Researcher: The target is phosphoribosyl-AMP cyclohydrolase.

Target sequence: MTHPVITAARFNEAGLIPAIAQQHDTGEVLMMAWMNAESIAESLSTGQVCYFSRSRGKLWRKGESSGHVQRLVEMRLDCDGDTLLLLVEQTGPACHTGAHNCFFRRVTKDGLEEIA

Starting binder: GKVFKFEIFESEDHVFFPFYVRPKGSSVWDAYVPTFPKEDVSDEEIEYLARKFFKIMKKEFSR

Here is the predicted structure of the unmutated complex.
């Protein structure tokens, strides 16, 4: 059976929809990538985020080789149906010492902060 | 309310979508710089993706 989100989603002509990954607890915006129907279905069934690599023509399971996986906490479809927001728990020892947090640098009027 | 700014940058390997937000009346901006692999997007798609991204982010950060 096809999950209702896949039926409701408005894929582009290549069968793709953009997805935004956001860290569920901090609100940090992590990345964007394409998803297709298969990668959405796999993400929902496994609980680990899977994207679609357009350049390689195949599924891309985030962190499969590095160990920095994105556990899917919640998937939201935009009200226009053309964009996914993925609330995730991204894990990885390299992002933060045991806290599993990744921070992007902030730009303030007073200074520069690290850009991820 | 909140005030938003956004930019688009390209490097050799990635497209960056810097997104800045501050509470109205504050002088301190929070910034988030997500990326999209450049090999997965065409030049024509960058503006489309930016528009979708910033629409969602304005909604999420207005709560």
């Amino acid at each position: 059976m096809t999950h209702p989100v896949i039926t409701a989603a408005r894929f582009n002509e290549a069968g793709l929809i953009p997805a935004i990954a956001q860290q569920h607890d901090t609100g940090e915006v992590l990345m964007m990538a394409w998803m297709n129907a298969e990668s959405i279905a796999e993400s929902l069934s496994t609980g680990q985020v899977c994207y679609f690599s357009r350049s390689r023509g195949k599924l891309w399971r985030k962190g499969e080789s590095s160990g920095h996986v994105q556990r899917l906490v919640e998937m939201r479809l935009d009200c226009d149906g053309d964009t996914l927001l993925l609330l995730v728990e991204q894990t990885g020892p390299a992002c933060h010492t045991g806290a599993h947090n990744c921070f992007f640098r902030r730009v303030t009027k007073d200074g520069l902060e690290e850009i991820a | 309310g909140k005030v938003f700014k956004f930019e688009i940058f390209e490097s050799e390997d990635h497209v960056f979508f810097p997104f800045y937000v501050r509470p109205k009346g504050s002088s301190v901006w929070d910034a988030y710089v997500p990326t999209f692999p450049k090999e997965d997007v065409s030049d024509e798609e960058i503006e489309y993706l930016a528009r979708k991204f910033f629409k969602i982010m304005k909604k999420e950060f207005s709560r």

Modeller: All the structures and binding outcomes here are computed, not measured.

Researcher: Is binding lost with D40E/F53V/I56V in the binder?

Modeller: No, it's predicted to improve, and this mutant becomes the baseline. Binder loop residue 40 already hydrogen-bonds to the target's W34, R54 and S55; the longer glutamate adds bonds to target S53 and R54. On the binder's helix, V53 keeps target M32 but gives up I20 and V29, while V56 trades target D78 for the hydrophobic L85. The richer hydrogen bonding may help, but no substitution can be credited alone.

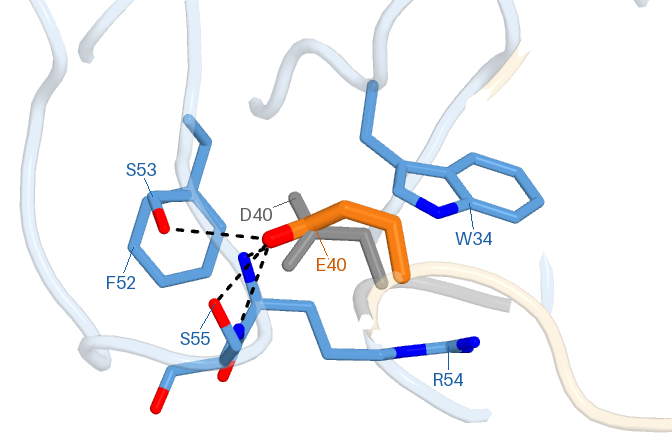
D40E beside target W34, S53, R54 and S55, with the old side chain gray, the new one orange and target residues blue. These views use one predicted model apiece and draw its polar contacts as dashes; a bond that most other predictions lack is treated as absent in the text.

Researcher: Is the V41Q/K59V mutant predicted to strengthen or weaken binding?

Modeller: To weaken it greatly, with no reliable bound structure. The binder's loop residue V41 only grazes target R54, and its helix residue K59 only grazes target C79, so the contacts don't explain the loss.

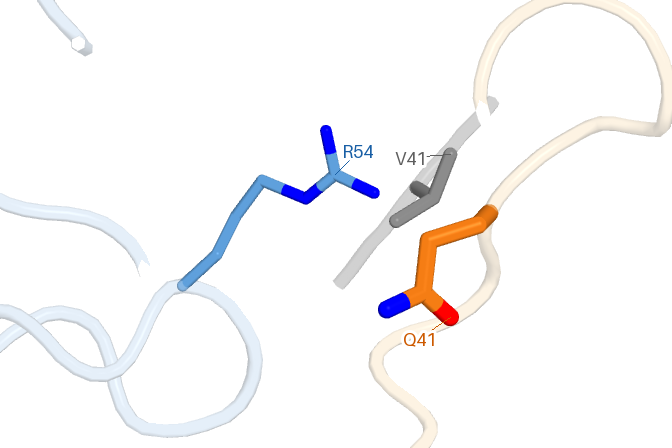
V41Q with target R54.

Researcher: Is D30E/T35I/E39D deleterious?

Modeller: No, it's predicted to be neutral, so the baseline stays. Binder strand residue 35 loses contact with target F103 but keeps its backbone hydrogen bond to target M32, which needs no particular side chain. Binder D39 still rests against target S55, and neither acid at binder position 30 makes a lasting contact.

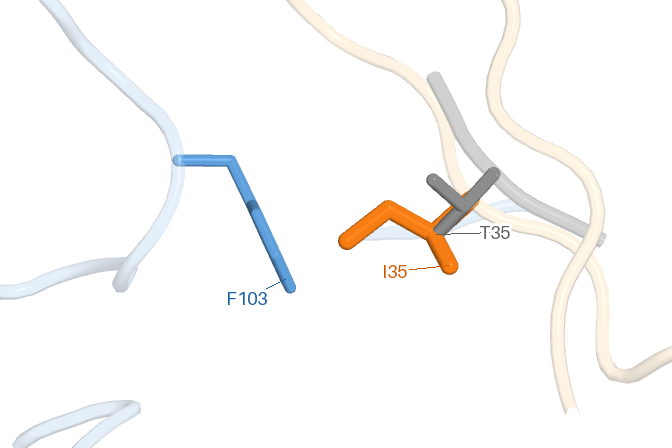
T35I with target F103.

Researcher: Does F36Y/E45S cost binding?

Modeller: Yes, predicted binding falls sharply, and no dependable complex emerges. In the baseline, the binder's strand residue F36 lies against target M32, A33 and W34, while its helix residue E45 touches target W34 and forms a salt bridge with R54. Tyrosine may push a hydroxyl into a nonpolar site, and serine cannot make that bridge. Either could be responsible.

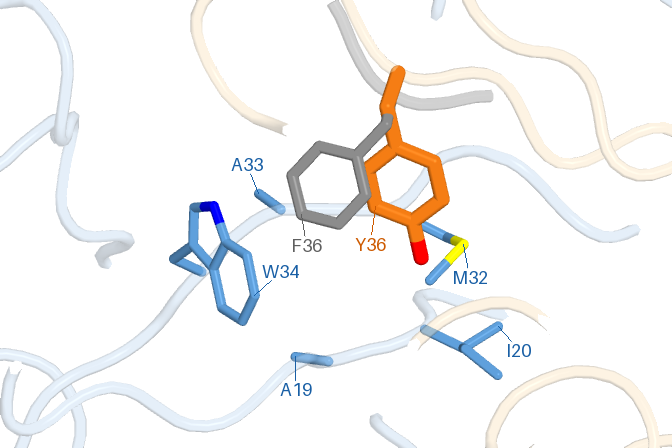
F36Y, laid onto the baseline's pose, with target M32, A33 and W34.

Researcher: Should E40M/M57H/R63F strengthen or weaken binding?

Modeller: It's predicted to weaken it severely, leaving the binder's placement uncertain. Methionine cannot reproduce binder E40's side-chain hydrogen bonds to the target's S53–S55 stretch. Histidine brings polarity where binder M57 meets the target's hydrophobic I20 and V29. Removing binder R63's like charge near target R76 doesn't rescue the combination.

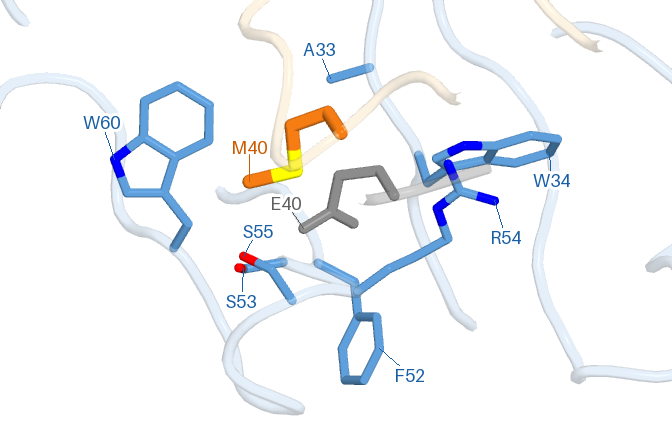
E40M with target W34, S53, R54 and S55.

Researcher: Is F36Y/E40F harmful?

Modeller: Yes, the prediction is far worse, with no trustworthy arrangement. Phenylalanine at binder position 40 puts a bulky ring where a carboxylate accepts hydrogen bonds from the target. Both F36Y mutants fare badly, but each also removes an interface glutamate, so the tyrosine's own effect is unresolved.

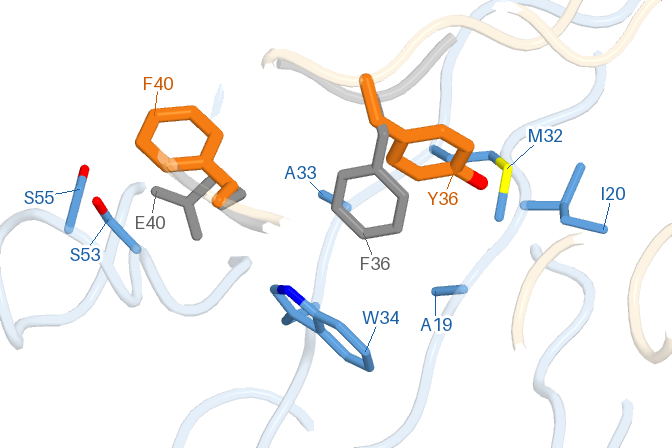
F36Y and E40F, laid onto the baseline's pose, with target M32, W34, S53 and S55.

Researcher: Is binding lost with V56A/F61Y?

Modeller: Yes, predicted binding declines steeply. Binder V56 fits against target I20, T83 and L85, whereas alanine hardly reaches the first two and loses the third. Farther along the helix, binder Y61 turns glancing contacts into hydrogen bonds with target Q22 and the G27 backbone. Those apparently cannot offset the lost packing, which includes binder E45 against target W34.

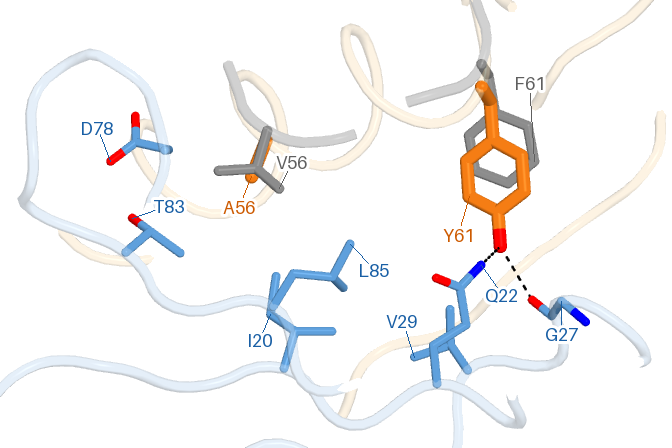
V56A and F61Y with target I20, Q22, G27, T83 and L85.

Researcher: Does E45H/M57F strengthen or weaken binding?

Modeller: It's predicted to weaken it. Binder H45 still touches target W34 and R54, but the salt bridge is gone. Binder F57 keeps methionine's partners, target I20 and V29, while neighbouring binder V56 loses target L85. The missing charge pair or the bulkier ring could account for it.

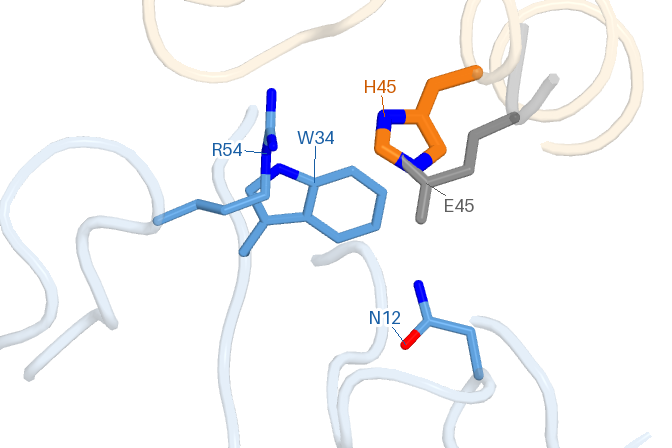
E45H with target W34 and R54.

Researcher: Is K52Q/M57L deleterious?

Modeller: No, it's predicted to be advantageous, and becomes the baseline. On the binder's helix, Q52 replaces lysine's salt bridge to target D82 with hydrogen bonds to both D82 and T83; an amide can donate and accept, which suits that polar loop. Binder L57 keeps target V29 and releases I20. Which substitution helps is unclear.

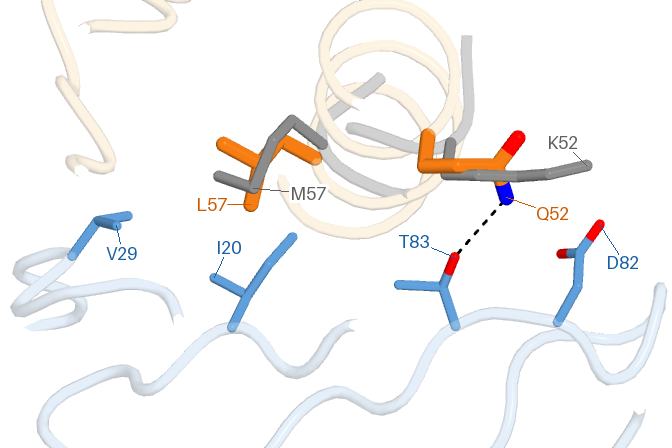
K52Q and M57L with target I20, V29, D82 and T83.

Researcher: Does binding suffer with P34A/Q52K?

Modeller: No, it's predicted to be preserved, and the baseline is unchanged. Binder K52 regains the salt bridge to target D82 in place of glutamine's hydrogen bonds. In the binder's loop, A34 keeps target M32 but loses V29. Lysine and glutamine both seem workable, which cautions against crediting the previous gain to glutamine alone.

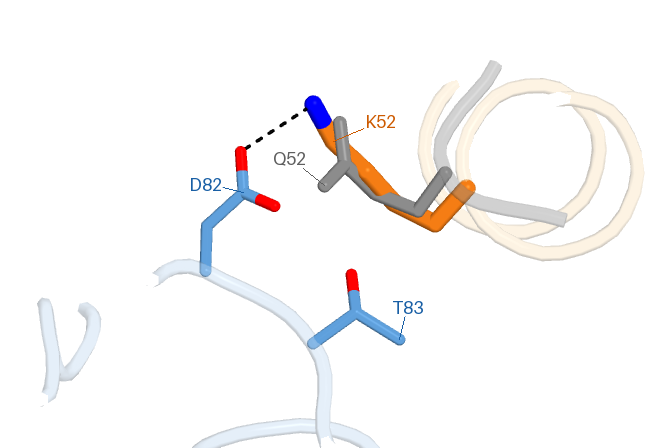
Q52K with target D82 and T83.

Researcher: Is Q52R/E60I predicted to strengthen or weaken binding?

Modeller: To weaken it. Binder R52 forms a salt bridge with target D82 but loses T83. On the same helix, I60 touches target Q22 and L85 but forfeits glutamate's bridge to target R76. The backbone bond between binder T35 and target M32 also disappears, suggesting a wider shift in fit.

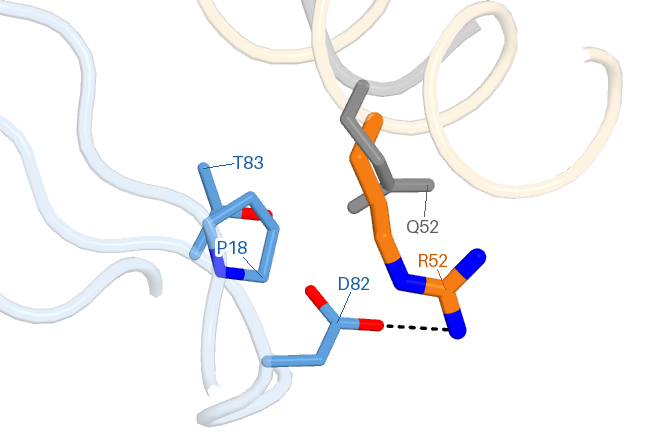
Q52R with target D82 and T83.

Researcher: Is V28T/V56L detrimental?

Modeller: Yes, it's predicted to be. Binder loop residue 28 loses its contact with target R106. Binder L56 keeps target T83 and L85 but no longer meets I20. Valine's branching near the backbone may fit this patch better, though the two losses can't be separated.

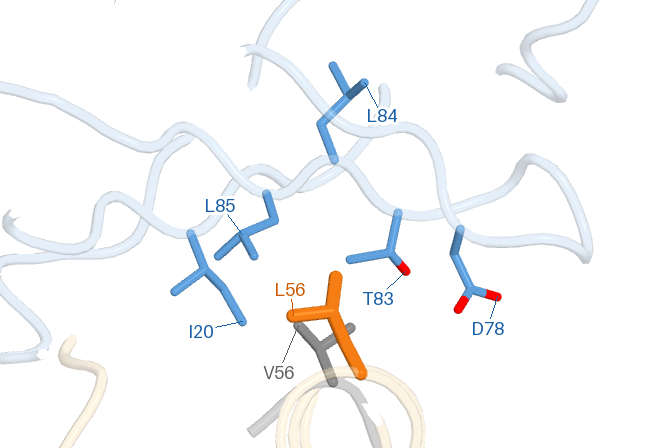
V56L with target I20, T83 and L85.

Researcher: Is binding lost with A31E/E39D?

Modeller: No, predicted binding holds, and the baseline stays. Binder strand residue A31 only brushes target F104, R105 and V107, and glutamate finds no lasting partner. Binder D39 still touches target S55 but drops the hydrogen bond, and binder Q52 loses its bond to target D82. Both bonds appear dispensable here.

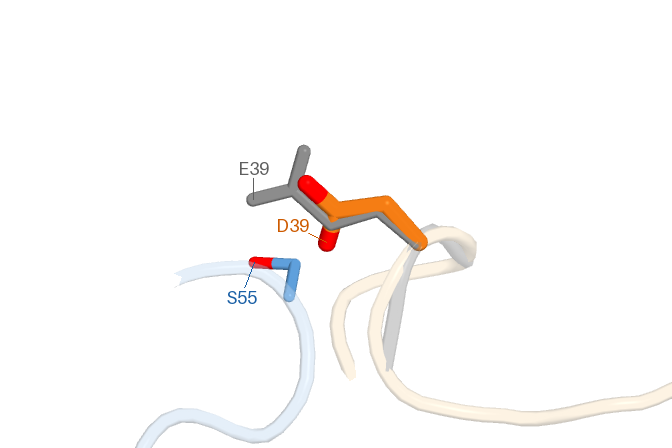
E39D with target S55.

Researcher: Would P34T/E40Q/V56F strengthen or weaken binding?

Modeller: It's predicted to weaken it drastically, with no convincing complex. Binder P34 normally contacts target V29 and M32, and threonine is more polar. Glutamine keeps binder E40's length but loses its charge, while phenylalanine may crowd binder V56's place against target I20, T83 and L85. Any of these could contribute.

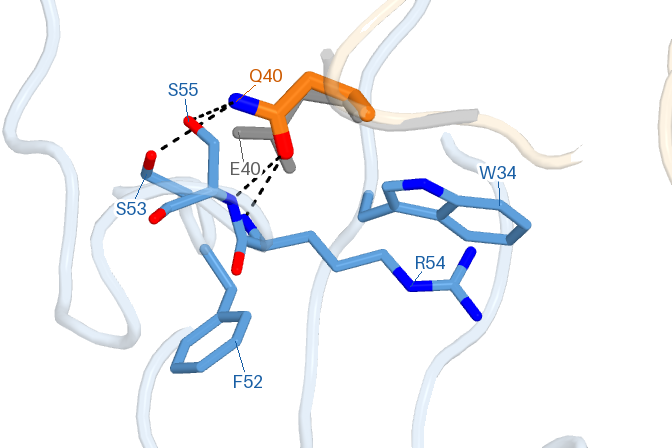
E40Q with target W34, S53, R54 and S55.

Researcher: Is D30E/E39A/L49A deleterious?

Modeller: Yes, strongly so in the prediction. Binder helix residue L49 packs against target P18 and W34; alanine loses both and touches M32 instead. Binder E30 loses aspartate's salt bridge with target R106, and binder A39 scarcely reaches target S55. Since earlier changes at 30 and 39 are tolerated, the lost leucine is my leading suspect.

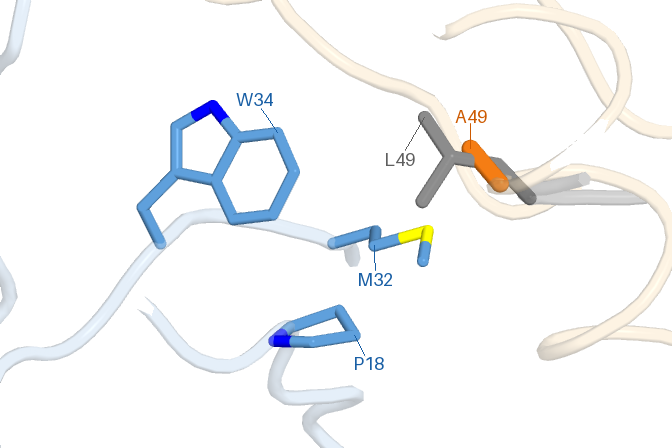
L49A with target P18, M32 and W34.

Researcher: Does F36V/E45Y/Q52N cost binding?

Modeller: Yes, predicted binding drops heavily, and the bound structure is uncertain. Valine probably cannot cover target M32, A33 and W34 as binder F36 does. Tyrosine removes the charge binder E45 offers target R54, and asparagine shortens binder Q52's reach toward target D82 and T83. Their shares are unknown.

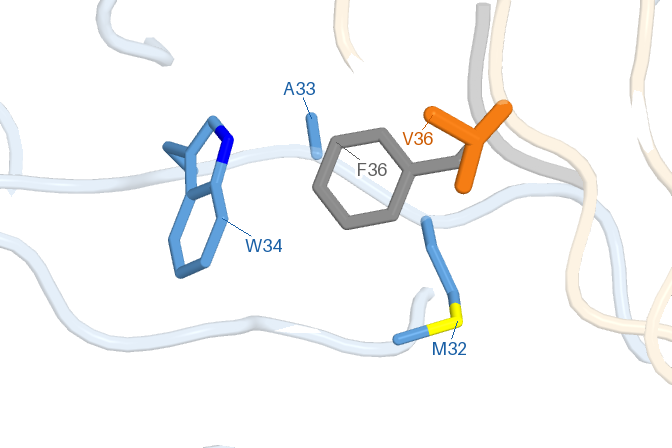
F36V, laid onto the baseline's pose, with target M32, A33 and W34.

Researcher: Is Y20N/V41R predicted to strengthen or weaken binding?

Modeller: To weaken it greatly, without a credible bound arrangement. Binder strand residue Y20 has no persistent target contact and binder V41 just skims target R54, so the contacts explain little. Both V41 replacements appear in much poorer mutants, hinting that valine supports the binder's own shape, but neither is isolated.

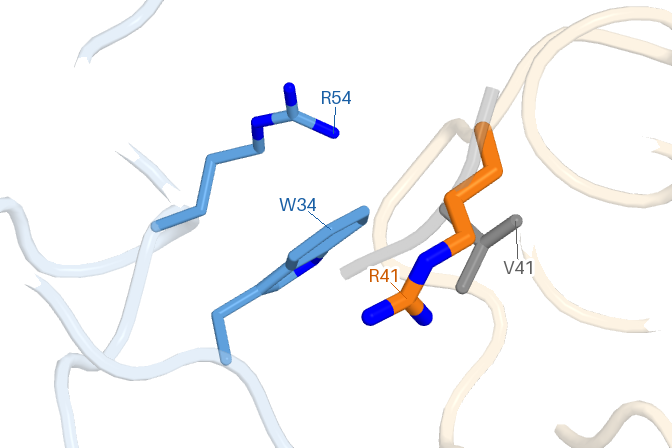
V41R, laid onto the baseline's pose, with target W34 and R54.

Researcher: Is E39M/Q52R/V53E harmful?

Modeller: Yes, it's predicted to be very harmful, with no reliable placement. Binder V53 sits against target M32, and burying a glutamate there is probably costly. Methionine also removes binder E39's side-chain hydrogen bonding near target S55, and Q52R already features in a weaker mutant, so the blame may be shared.

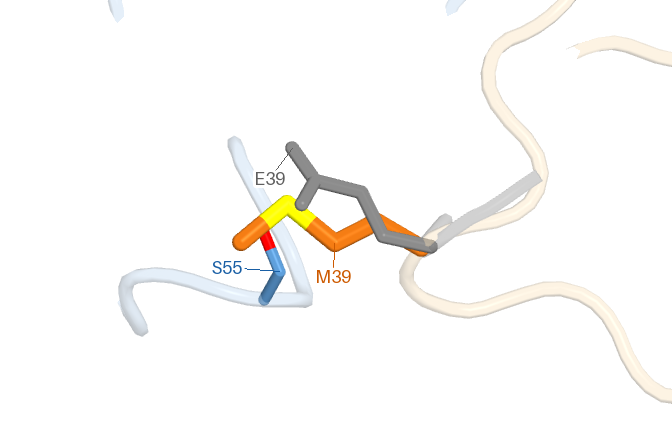
E39M, laid onto the baseline's pose, with target S55.

Researcher: Is binding lost with P37E/K38R?

Modeller: No, a gain is predicted, and this becomes the baseline. Binder P37, at a strand's end, barely meets target M32, and neither E37 nor the loop residue R38 holds a target contact. Nearby binder E40 regains packing against target W34, so the loop may settle better, but direct contacts don't explain the gain.

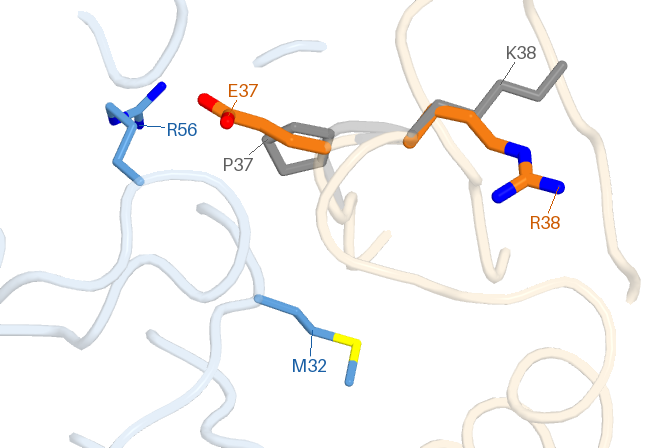
P37E and K38R with target M32 and R56.

Researcher: Which design is best overall?

Modeller: This last baseline, carrying P37E/K38R/D40E/K52Q/F53V/I56V/M57L. It has a confidently modelled interface and is predicted to bind far better than the starting design.

Final binder: GKVFKFEIFESEDHVFFPFYVRPKGSSVWDAYVPTFEREEVSDEEIEYLARQVFKVLKKEFSR

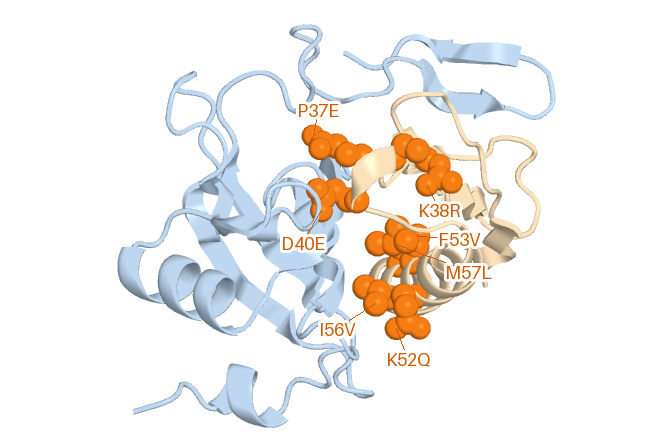
The final complex, with the target pale blue, the binder pale orange and side chains that differ from the start as orange spheres.

Researcher: What does this target want from a binder?

Modeller: Every mutant combines substitutions, so these preferences are inferences. The predictions favor a binder strand whose residue 35 bonds to the backbone of target M32, with F36 covering target M32, A33 and W34. They favor binder glutamates at 40, hydrogen-bonding to the target's S53–S55 stretch, and at 45 and 60, pairing with target R54 and R76.

Along the binder's helix, they favor aliphatic side chains of fitting size: L49 on target P18 and W34, V53 on target M32, V56 on target I20, T83 and L85, and L57 on target V29. Glutamine or lysine suits binder position 52, beside the target's acidic loop, where binder K55 also pairs with target D78, D80 and D82.

Binder positions 30, 31 and 39 accept some variation. The predictions disfavor removing the acids at binder 40, 45 or 60, shrinking 36, 49 or 56, putting leucine or phenylalanine at 56, charging 53, and replacing V41 with a long polar side chain.